The binder covered a surface made of a loop, a helix and nearby strand residues on a gibberellin regulated protein from Synechococcales. Aromatic and methionine side chains lay there among polar and acidic ones.

Target sequence: MNRLTLVLVLLAAGCLASGTARAQDYDMFPSKAAAEQRAKELKCSGVFAMGKDWMPCQNFEAYQKAVSKEK

Starting nanobody (VHH): EVQLLESGGGEVQPGGSLRLSCAASGFTLSDYAMSWYRQAPGKQREWVSIILTSGAAAYAESVKGRFTISRDNAKNTLYLQMSSLRAEDTAVYYCARYIDEGFLVIFNDDSLYWGQGTLVTVKP

Modelled complex:
């Protein structure tokens, strides 16, 4: 439990000098199984293809709705 | 100043085709996820398609197999190729750019830049 917290703190410390949040985060996975695992975390079902990768949920609309609830 | 200008709308018969264009200025189009939305009279705006910075695309189920999103980076222009058009495709079509501020920009459609729209009418 505490080891995961330390890893997150180290990553945050690396960004202190810049102080900028960046939007680039799409949940794209090279495997269906990884996207399915992410779908369970988001409490949606299914996966859909996005180019050569996979994204969670049945489609992009479902994904967008699920992620906005994940706070 | 981000600006999006849609064009290519018009009247078409059922089964016909149109290509919509969205000329972007004030930003490099390929650096952002871009979407097409549409709004029929008296209805809520609905998502149609998205193209990601990687070039990967997804479509609403109602248009899958009939519409193709693409872009031409040299012209800084987004396209929507529409085919097998139906009466229910009649709407004002908007292109939209996602706002690149923090980790939530991509996931909040209230944080999009919008064009003025172009009308597509499929005659019954």
């Amino acid at each position: 439990m505490n080891r995961l917290t330390l890893v997150l703190v180290l990553l945050a410390a690396g960004c202190l000098a810049s102080g900028t949040a960046r939007a680039q985060d799409y949940d794209m996975f090279p495997s269906k199984a990884a996207a399915e695992q992410r779908a369970k975390e988001l409490k949606c079902s299914g996966v859909f293809a996005m180019g050569k990768d996979w994204m969670p949920c049945q489609n992009f609309e479902a994904y967008q709705k699920a992620v906005s609830k994940e706070k | 100043e981000v600006q999006l200008l849609e064009s290519g709308g018009g009247e078409v018969q059922p089964g016909g085709s149109l290509r919509l264009s969205c000329a972007a200025s004030g930003f490099t189009l390929s650096d952002y996820a871009m979407s097409w939305y549409r709004q029929a009279p008296g209805k809520q705006r609905e998502w149609v398609s998205i193209i990601l910075t990687s070039g990967a695309a997804a479509y609403a189920e109602s248009v899958k197999g009939r519409f193709t999103i693409s872009r031409d980076n040299a012209k800084n222009t987004l396209y929507l190729q529409m085919s097998s058009l139906r009466a229910e495709d009649t709407a004002v079509y908007y292109c939209a750019r996602y706002i690149d501020e923090g980790f939530l920009v991509i996931f909040n459609d209230d944080s999009l830049y919008w064009g003025q729209g172009t009308l597509v009418t499929v005659k019954p």

All structures, and every gain, loss or tie described here, were computed rather than measured. Residues are numbered sequentially along each chain, not by an antibody scheme. Each variant was made from the best design at that point, called the baseline.

Phe103Lys/Phe107Gln put polar side chains in place of two aromatics in the binder's CDR3 loop. Their original contacts were unknown, because the starting design could not be placed reliably on the target. Under these replacements, predicted binding was essentially unaffected, and the start remained the baseline. Lys103 found no stable partner, and Gln107 only grazed target Ser68.

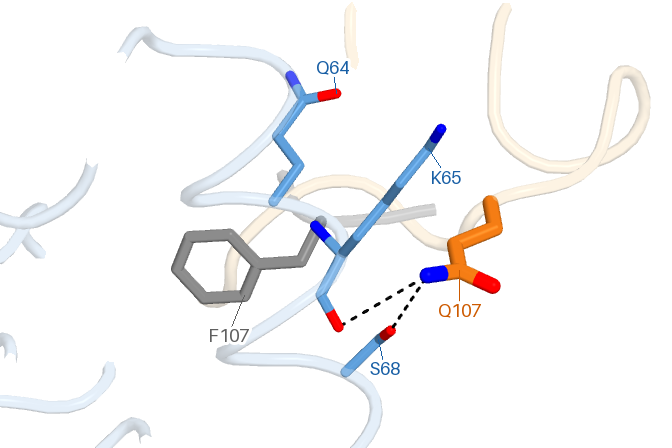
Phe107Gln near target Gln64, Lys65 and Ser68, with the old binder overlaid on the new pose, the old side chain gray, the new one orange and target residues blue. Each close-up shows one of several predicted models, with close polar atoms joined by dashes; the text goes by what most predictions agree on, which may be fewer bonds.

Glu101Asp/Gly102Ile shortened an acid and added a branched hydrophobic side chain in CDR3, again with no known prior contacts. The bottom line was little change in expected binding, and neither was kept. Asp101 brushed target Arg22, while Ile102 rested against target Tyr26, Phe60 and Gln64. The contacts did not explain why that packing brought no benefit.

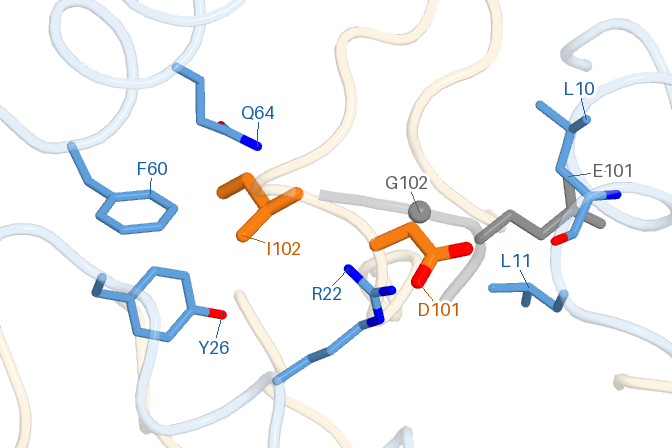
Glu101Asp/Gly102Ile near target Arg22, Tyr26, Phe60 and Gln64, with the binders overlaid.

Ala33Thr/Asp100Met changed CDR1 and CDR3 of the same unplaced start. According to the prediction, this variant bound much like the baseline, and it was set aside. It had no reliable pose either, leaving no contacts to interpret.

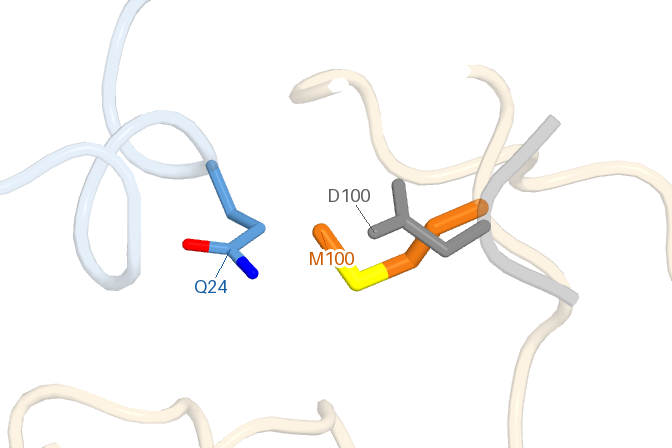
Asp100Met near target Gln24, with the binders overlaid.

Leu52Val/Asp109Glu shortened a hydrophobic residue in CDR2 and lengthened an acid in CDR3, neither with known partners. Under this pair, modelled binding was far better, and the variant became the baseline. Val52 nestled against target Asp25, Met28 and Met50. Glu109 lay against target Gln64, and its backbone hydrogen-bonded to target Ser68. Compact valine may have fitted beside the methionines better than leucine, although neither replacement was tested alone.

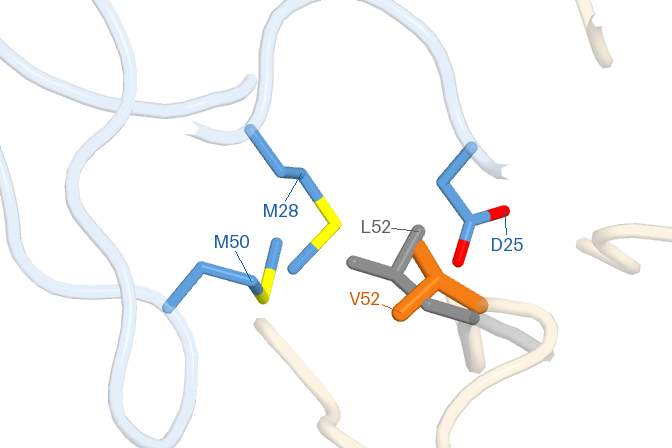
Leu52Val near target Asp25, Met28 and Met50, with the binders overlaid.

Ala57Thr/Phe103Gly replaced a CDR2 alanine that grazed target Met50 and a phenylalanine bonded backbone to backbone with target Gln24. The net result was improved predicted binding, and both were carried forward. Thr57 and Gly103 kept those same contacts, while packing was lost between binder Val52 and target Met50, and between binder Val105 and target Ala23. The contacts did not account for the gain, though glycine may have let the loop bend more comfortably.

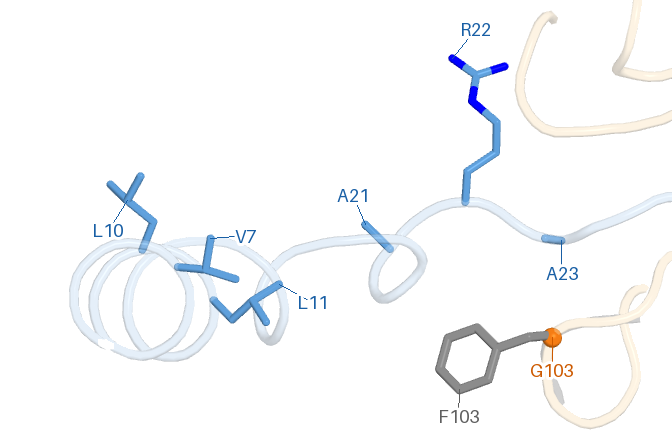
Phe103Gly near target Ala21, Arg22 and Ala23.

Val52Ile/Thr53Ser altered neighbors in CDR2. Val52 had touched target Asp25 and Met28, and Thr53 had pressed against Asp25 while hydrogen-bonding to it through backbone and side chain. The prediction had this variant binding worse than the baseline, so it was dropped. Ile52 added contact with target Met50, but Ser53 kept the hydrogen bonds without the packing. Among changes elsewhere, binder Asp31 lost a salt bridge to target Arg22. Removing threonine's methyl group plausibly loosened the fit around Asp25.

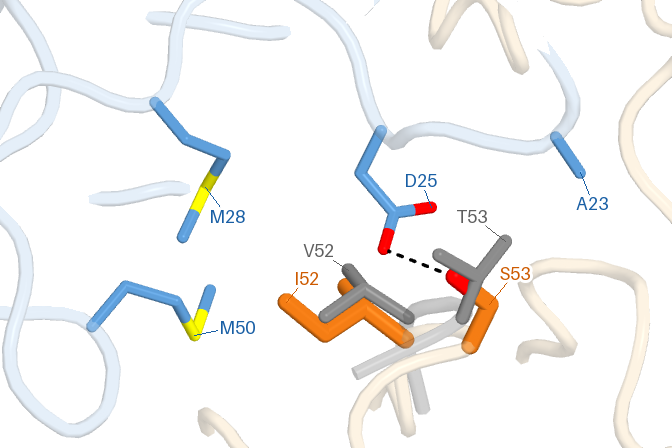
Val52Ile/Thr53Ser near target Ala23, Asp25, Met28 and Met50.

Asp100Arg/Glu109Asp reversed a charge that had brushed target Ala23 and restored the shorter acid beside target Gln64 and Ser68. With these replacements, computed binding was better, and this became the baseline. Arg100 only skimmed target Ala23 and Gln24, whereas Asp109 kept its predecessor's contacts and added a side-chain hydrogen bond to Ser68. Binder Val52, Leu104 and Val105 gained packing, although some polar contacts elsewhere disappeared. The new bond may have helped, as may removing a negative charge near the acidic target loop, but the effects could not be separated.

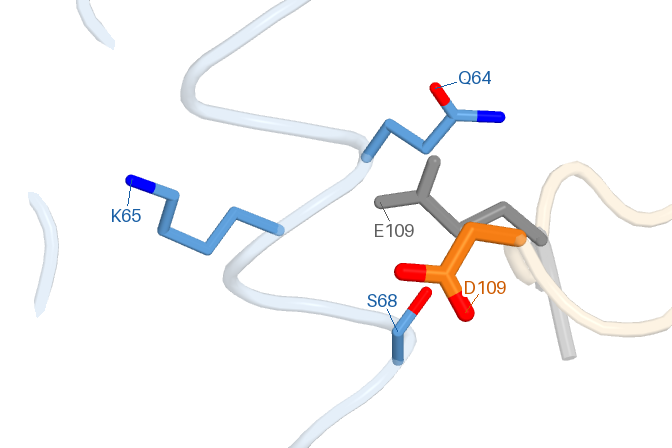
Glu109Asp near target Gln64, Lys65 and Ser68.

Phe107Ile/Asp109Glu removed a ring seated among target Asp25, Met55, Phe60 and Tyr63, and lengthened the acid bonded to target Ser68. The bottom line was far poorer predicted binding, and the baseline stood. Ile107 reached only Phe60 and Tyr63 and lost the backbone hydrogen bond to target Gln64. Glu109 made just glancing contact with the helix. Isoleucine probably could not fill the space occupied by the broad ring, though Glu109 may have contributed.

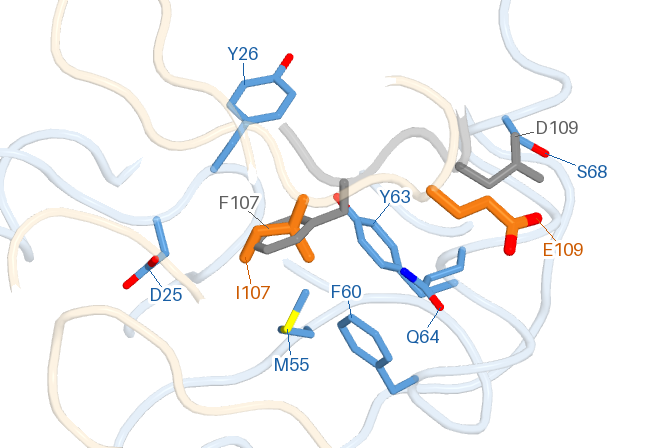
Phe107Ile/Asp109Glu near target Met55, Phe60, Tyr63, Gln64 and Ser68.

Val52Arg/Arg100Phe put a long, charged side chain where valine had met target Asp25, Met28 and Met50, and a ring where arginine had skimmed the target loop. According to the prediction, the variant bound far worse, and it was discarded. Arg52 kept valine's partners and bonded to the backbone of target Tyr26, while Phe100 had no lasting contact. The binder shifted, and its Val105 lost a backbone bond to target Gln24. Making room for arginine may have pulled CDR3 out of alignment.

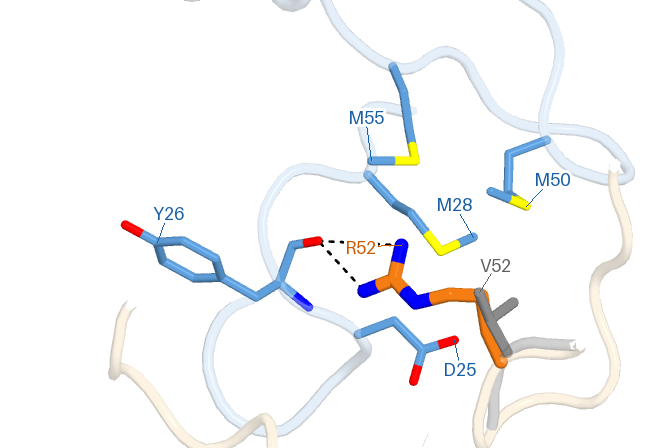
Val52Arg near target Asp25, Tyr26, Met28 and Met50.

Thr53Ser/Asn108Asp changed the threonine that held target Asp25 and, in this baseline, the backbone of target Ala23, along with an asparagine bonded to the backbone of target Val67. Under this pair, expected binding was far worse, and neither was kept. Ser53 lost the Asp25 packing and the Ala23 bond. Asp108 traded the Val67 bond for a salt bridge with target Lys71. Unlike asparagine, charged aspartate cannot donate a hydrogen bond to a backbone carbonyl, and the salt bridge apparently did not offset the combined losses.

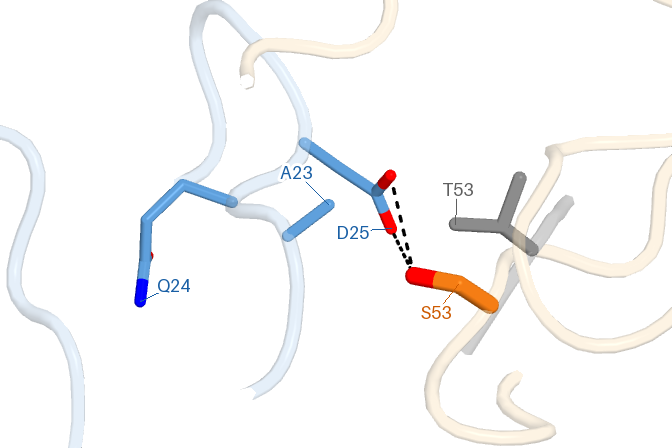
Thr53Ser near target Ala23, Gln24 and Asp25.

Tyr98Met/Asn108Ile replaced a CDR3 ring lying against target Phe60 and the amide bonded to target Val67. The computed verdict was much poorer binding, leaving the baseline unchanged. Met98 still met Phe60, but Ile108 merely grazed target Gln64. The pose moved, and binder Val105 lost its backbone pairing with target Gln24 and Tyr26. A weaker hold on the helix may have unsettled the rest of CDR3.

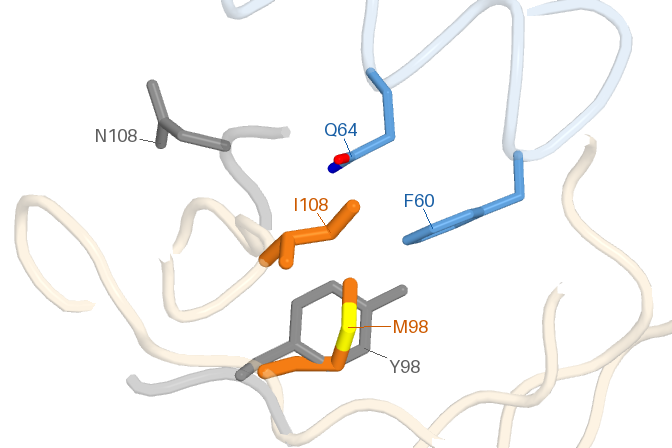
Tyr98Met/Asn108Ile near target Phe60 and Gln64, with the binders overlaid.

Val105Leu/Asn108Val enlarged the valine whose backbone paired with target Gln24 and Tyr26, and again replaced the amide bonded to target Val67. This variant was predicted to bind far worse than the baseline and was not retained. Leu105 still leaned on target Asp25 but lacked the backbone pairing. Val108 rested on target Val67 and Ser68 without a hydrogen bond. Valine favors an extended backbone, which may have mattered at 105, and packing seemed a poor substitute for the bond at 108.

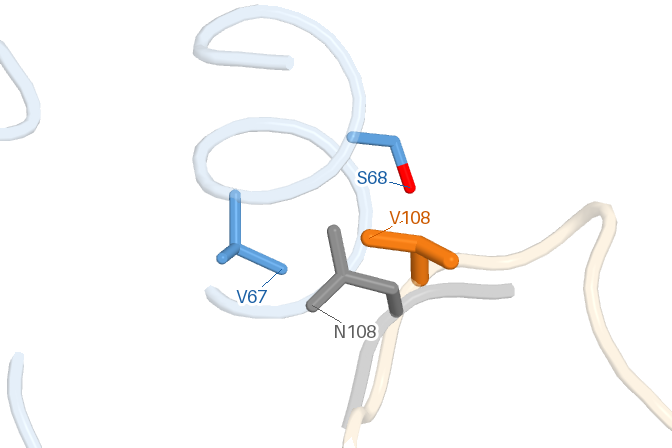
Asn108Val near target Val67 and Ser68.

Val52Ile/Thr53Ser recurred on the newer baseline, where Val52 touched target Asp25, Met28 and Met50, and Thr53 held target Ala23 and Asp25. Under these replacements, modelled binding was again worse, and the baseline stayed. Ile52 kept only the methionines, and Ser53 lost its hydrogen bonds and scarcely reached Asp25. Every variant containing Ser53 had fallen behind, making it the likelier cause, though it was never tried alone.

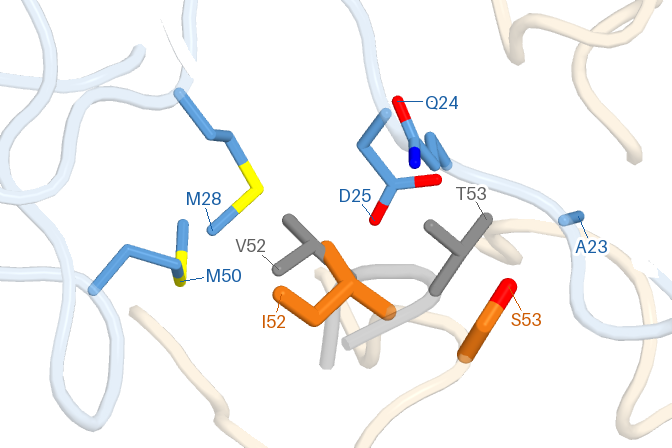
Val52Ile/Thr53Ser near target Ala23, Gln24, Asp25, Met28 and Met50.

Tyr98Ser/Phe107Leu removed two rings that met target Phe60, the second also contacting target Asp25, Met55 and Tyr63. The bottom line was a large drop in predicted binding, and both were rejected. Ser98 had no consistent partner, and Leu107 only brushed target Gln64. In the altered pose, binder Arg100 formed a salt bridge with target Asp25, while binder Thr53 lost its hold there. The aromatic cluster had probably helped position the whole binder.

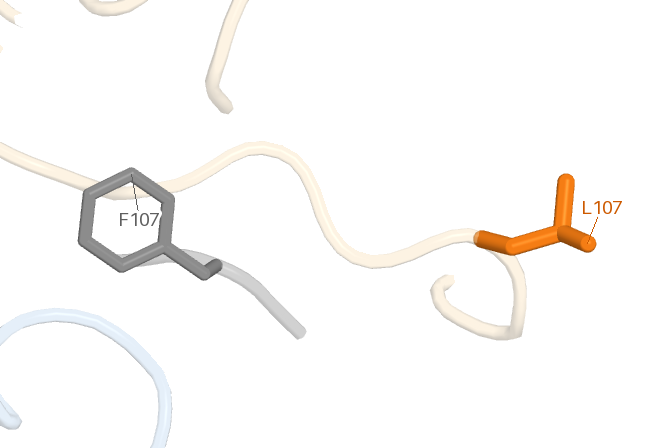
Phe107Leu with the binders overlaid and no target residue close enough to draw.

Thr57Glu/Leu104Phe put an acid where threonine had grazed target Met50 and a ring where leucine had lain along target Gln24 and Tyr26. According to the prediction, the variant bound about as well as the baseline, which was kept. Glu57 remained peripheral, and Phe104 extended its packing to target Ala23, while binder Val105 lost packing against target Asp25. Both positions seemed to have room for larger side chains.

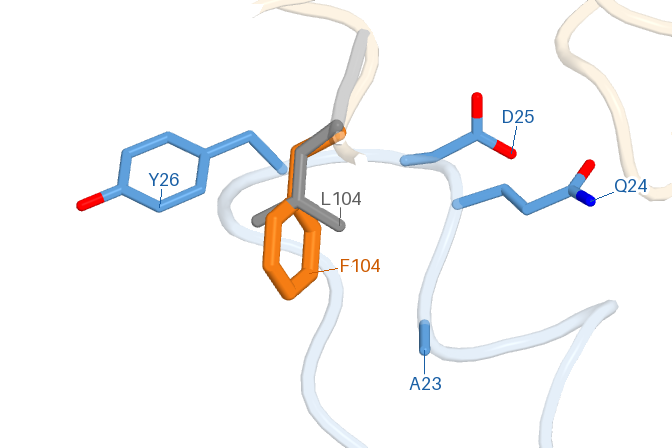
Leu104Phe near target Ala23, Gln24, Asp25 and Tyr26.

Val52Ile/Asp109Glu added a carbon both to the valine against target Asp25, Met28 and Met50 and to the acid against target Gln64 and Ser68. Under this pair, computed binding was about the same, and neither was adopted. Ile52 kept valine's partners, while Glu109 lost the side-chain bond to Ser68. Binder Tyr98 gained contacts with Gln64 as binder Phe107 lost its bond there, and binder Glu101 formed a salt bridge with target Lys71. This tolerance suggested that Ser53 and Ile107 had caused most of the earlier losses in pairs containing these replacements.

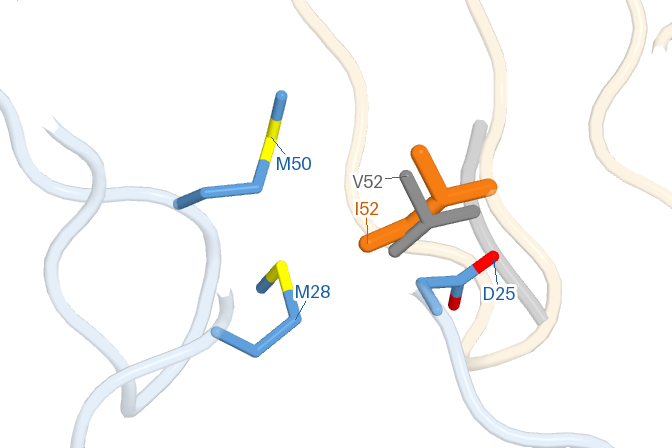
Val52Ile near target Asp25, Met28 and Met50.

The best design overall was Leu52Val/Ala57Thr/Asp100Arg/Phe103Gly, with position 109 back at its original aspartate. It was predicted to bind far better than the start, and its interface was modelled with confidence.

Its sequence: EVQLLESGGGEVQPGGSLRLSCAASGFTLSDYAMSWYRQAPGKQREWVSIIVTSGATAYAESVKGRFTISRDNAKNTLYLQMSSLRAEDTAVYYCARYIREGGLVIFNDDSLYWGQGTLVTVKP

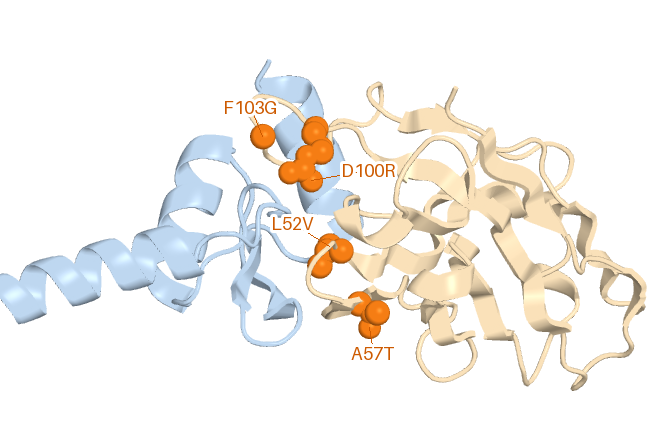
The whole final complex, with the target pale blue, the binder pale orange and side chains that differ from the start as orange spheres.

The predictions favored a binder that held the target's loop and helix together. At the loop, they favored a compact, beta-branched hydrophobic residue at binder position 52, valine or isoleucine, against target Asp25, Met28 and Met50. Binder Thr53 supplied both packing and hydrogen bonds to Asp25, and binder Val105 paired its backbone with target Gln24 and Tyr26.

At the helix, they favored binder Phe107 against target Phe60, Tyr63 and nearby Met55, with binder Tyr98 also on Phe60. They preferred an amide at binder position 108 for the backbone of target Val67, and accepted either acid at 109. Binder Trp47 and Ile50 also met target Phe60, and binder Tyr37 bonded to target Gln64, but these were never varied. Binder positions 57 and 104 appeared more forgiving.

Because replacements came in pairs, individual effects remained inferences. Within that limit, the predictions argued against arginine at 52, serine at 53, leucine at 105, removal of the rings at 98 and 107, and acidic or aliphatic residues at 108. New salt bridges did not rescue variants that gave up the central packing or the hydrogen bonds to the target's backbone.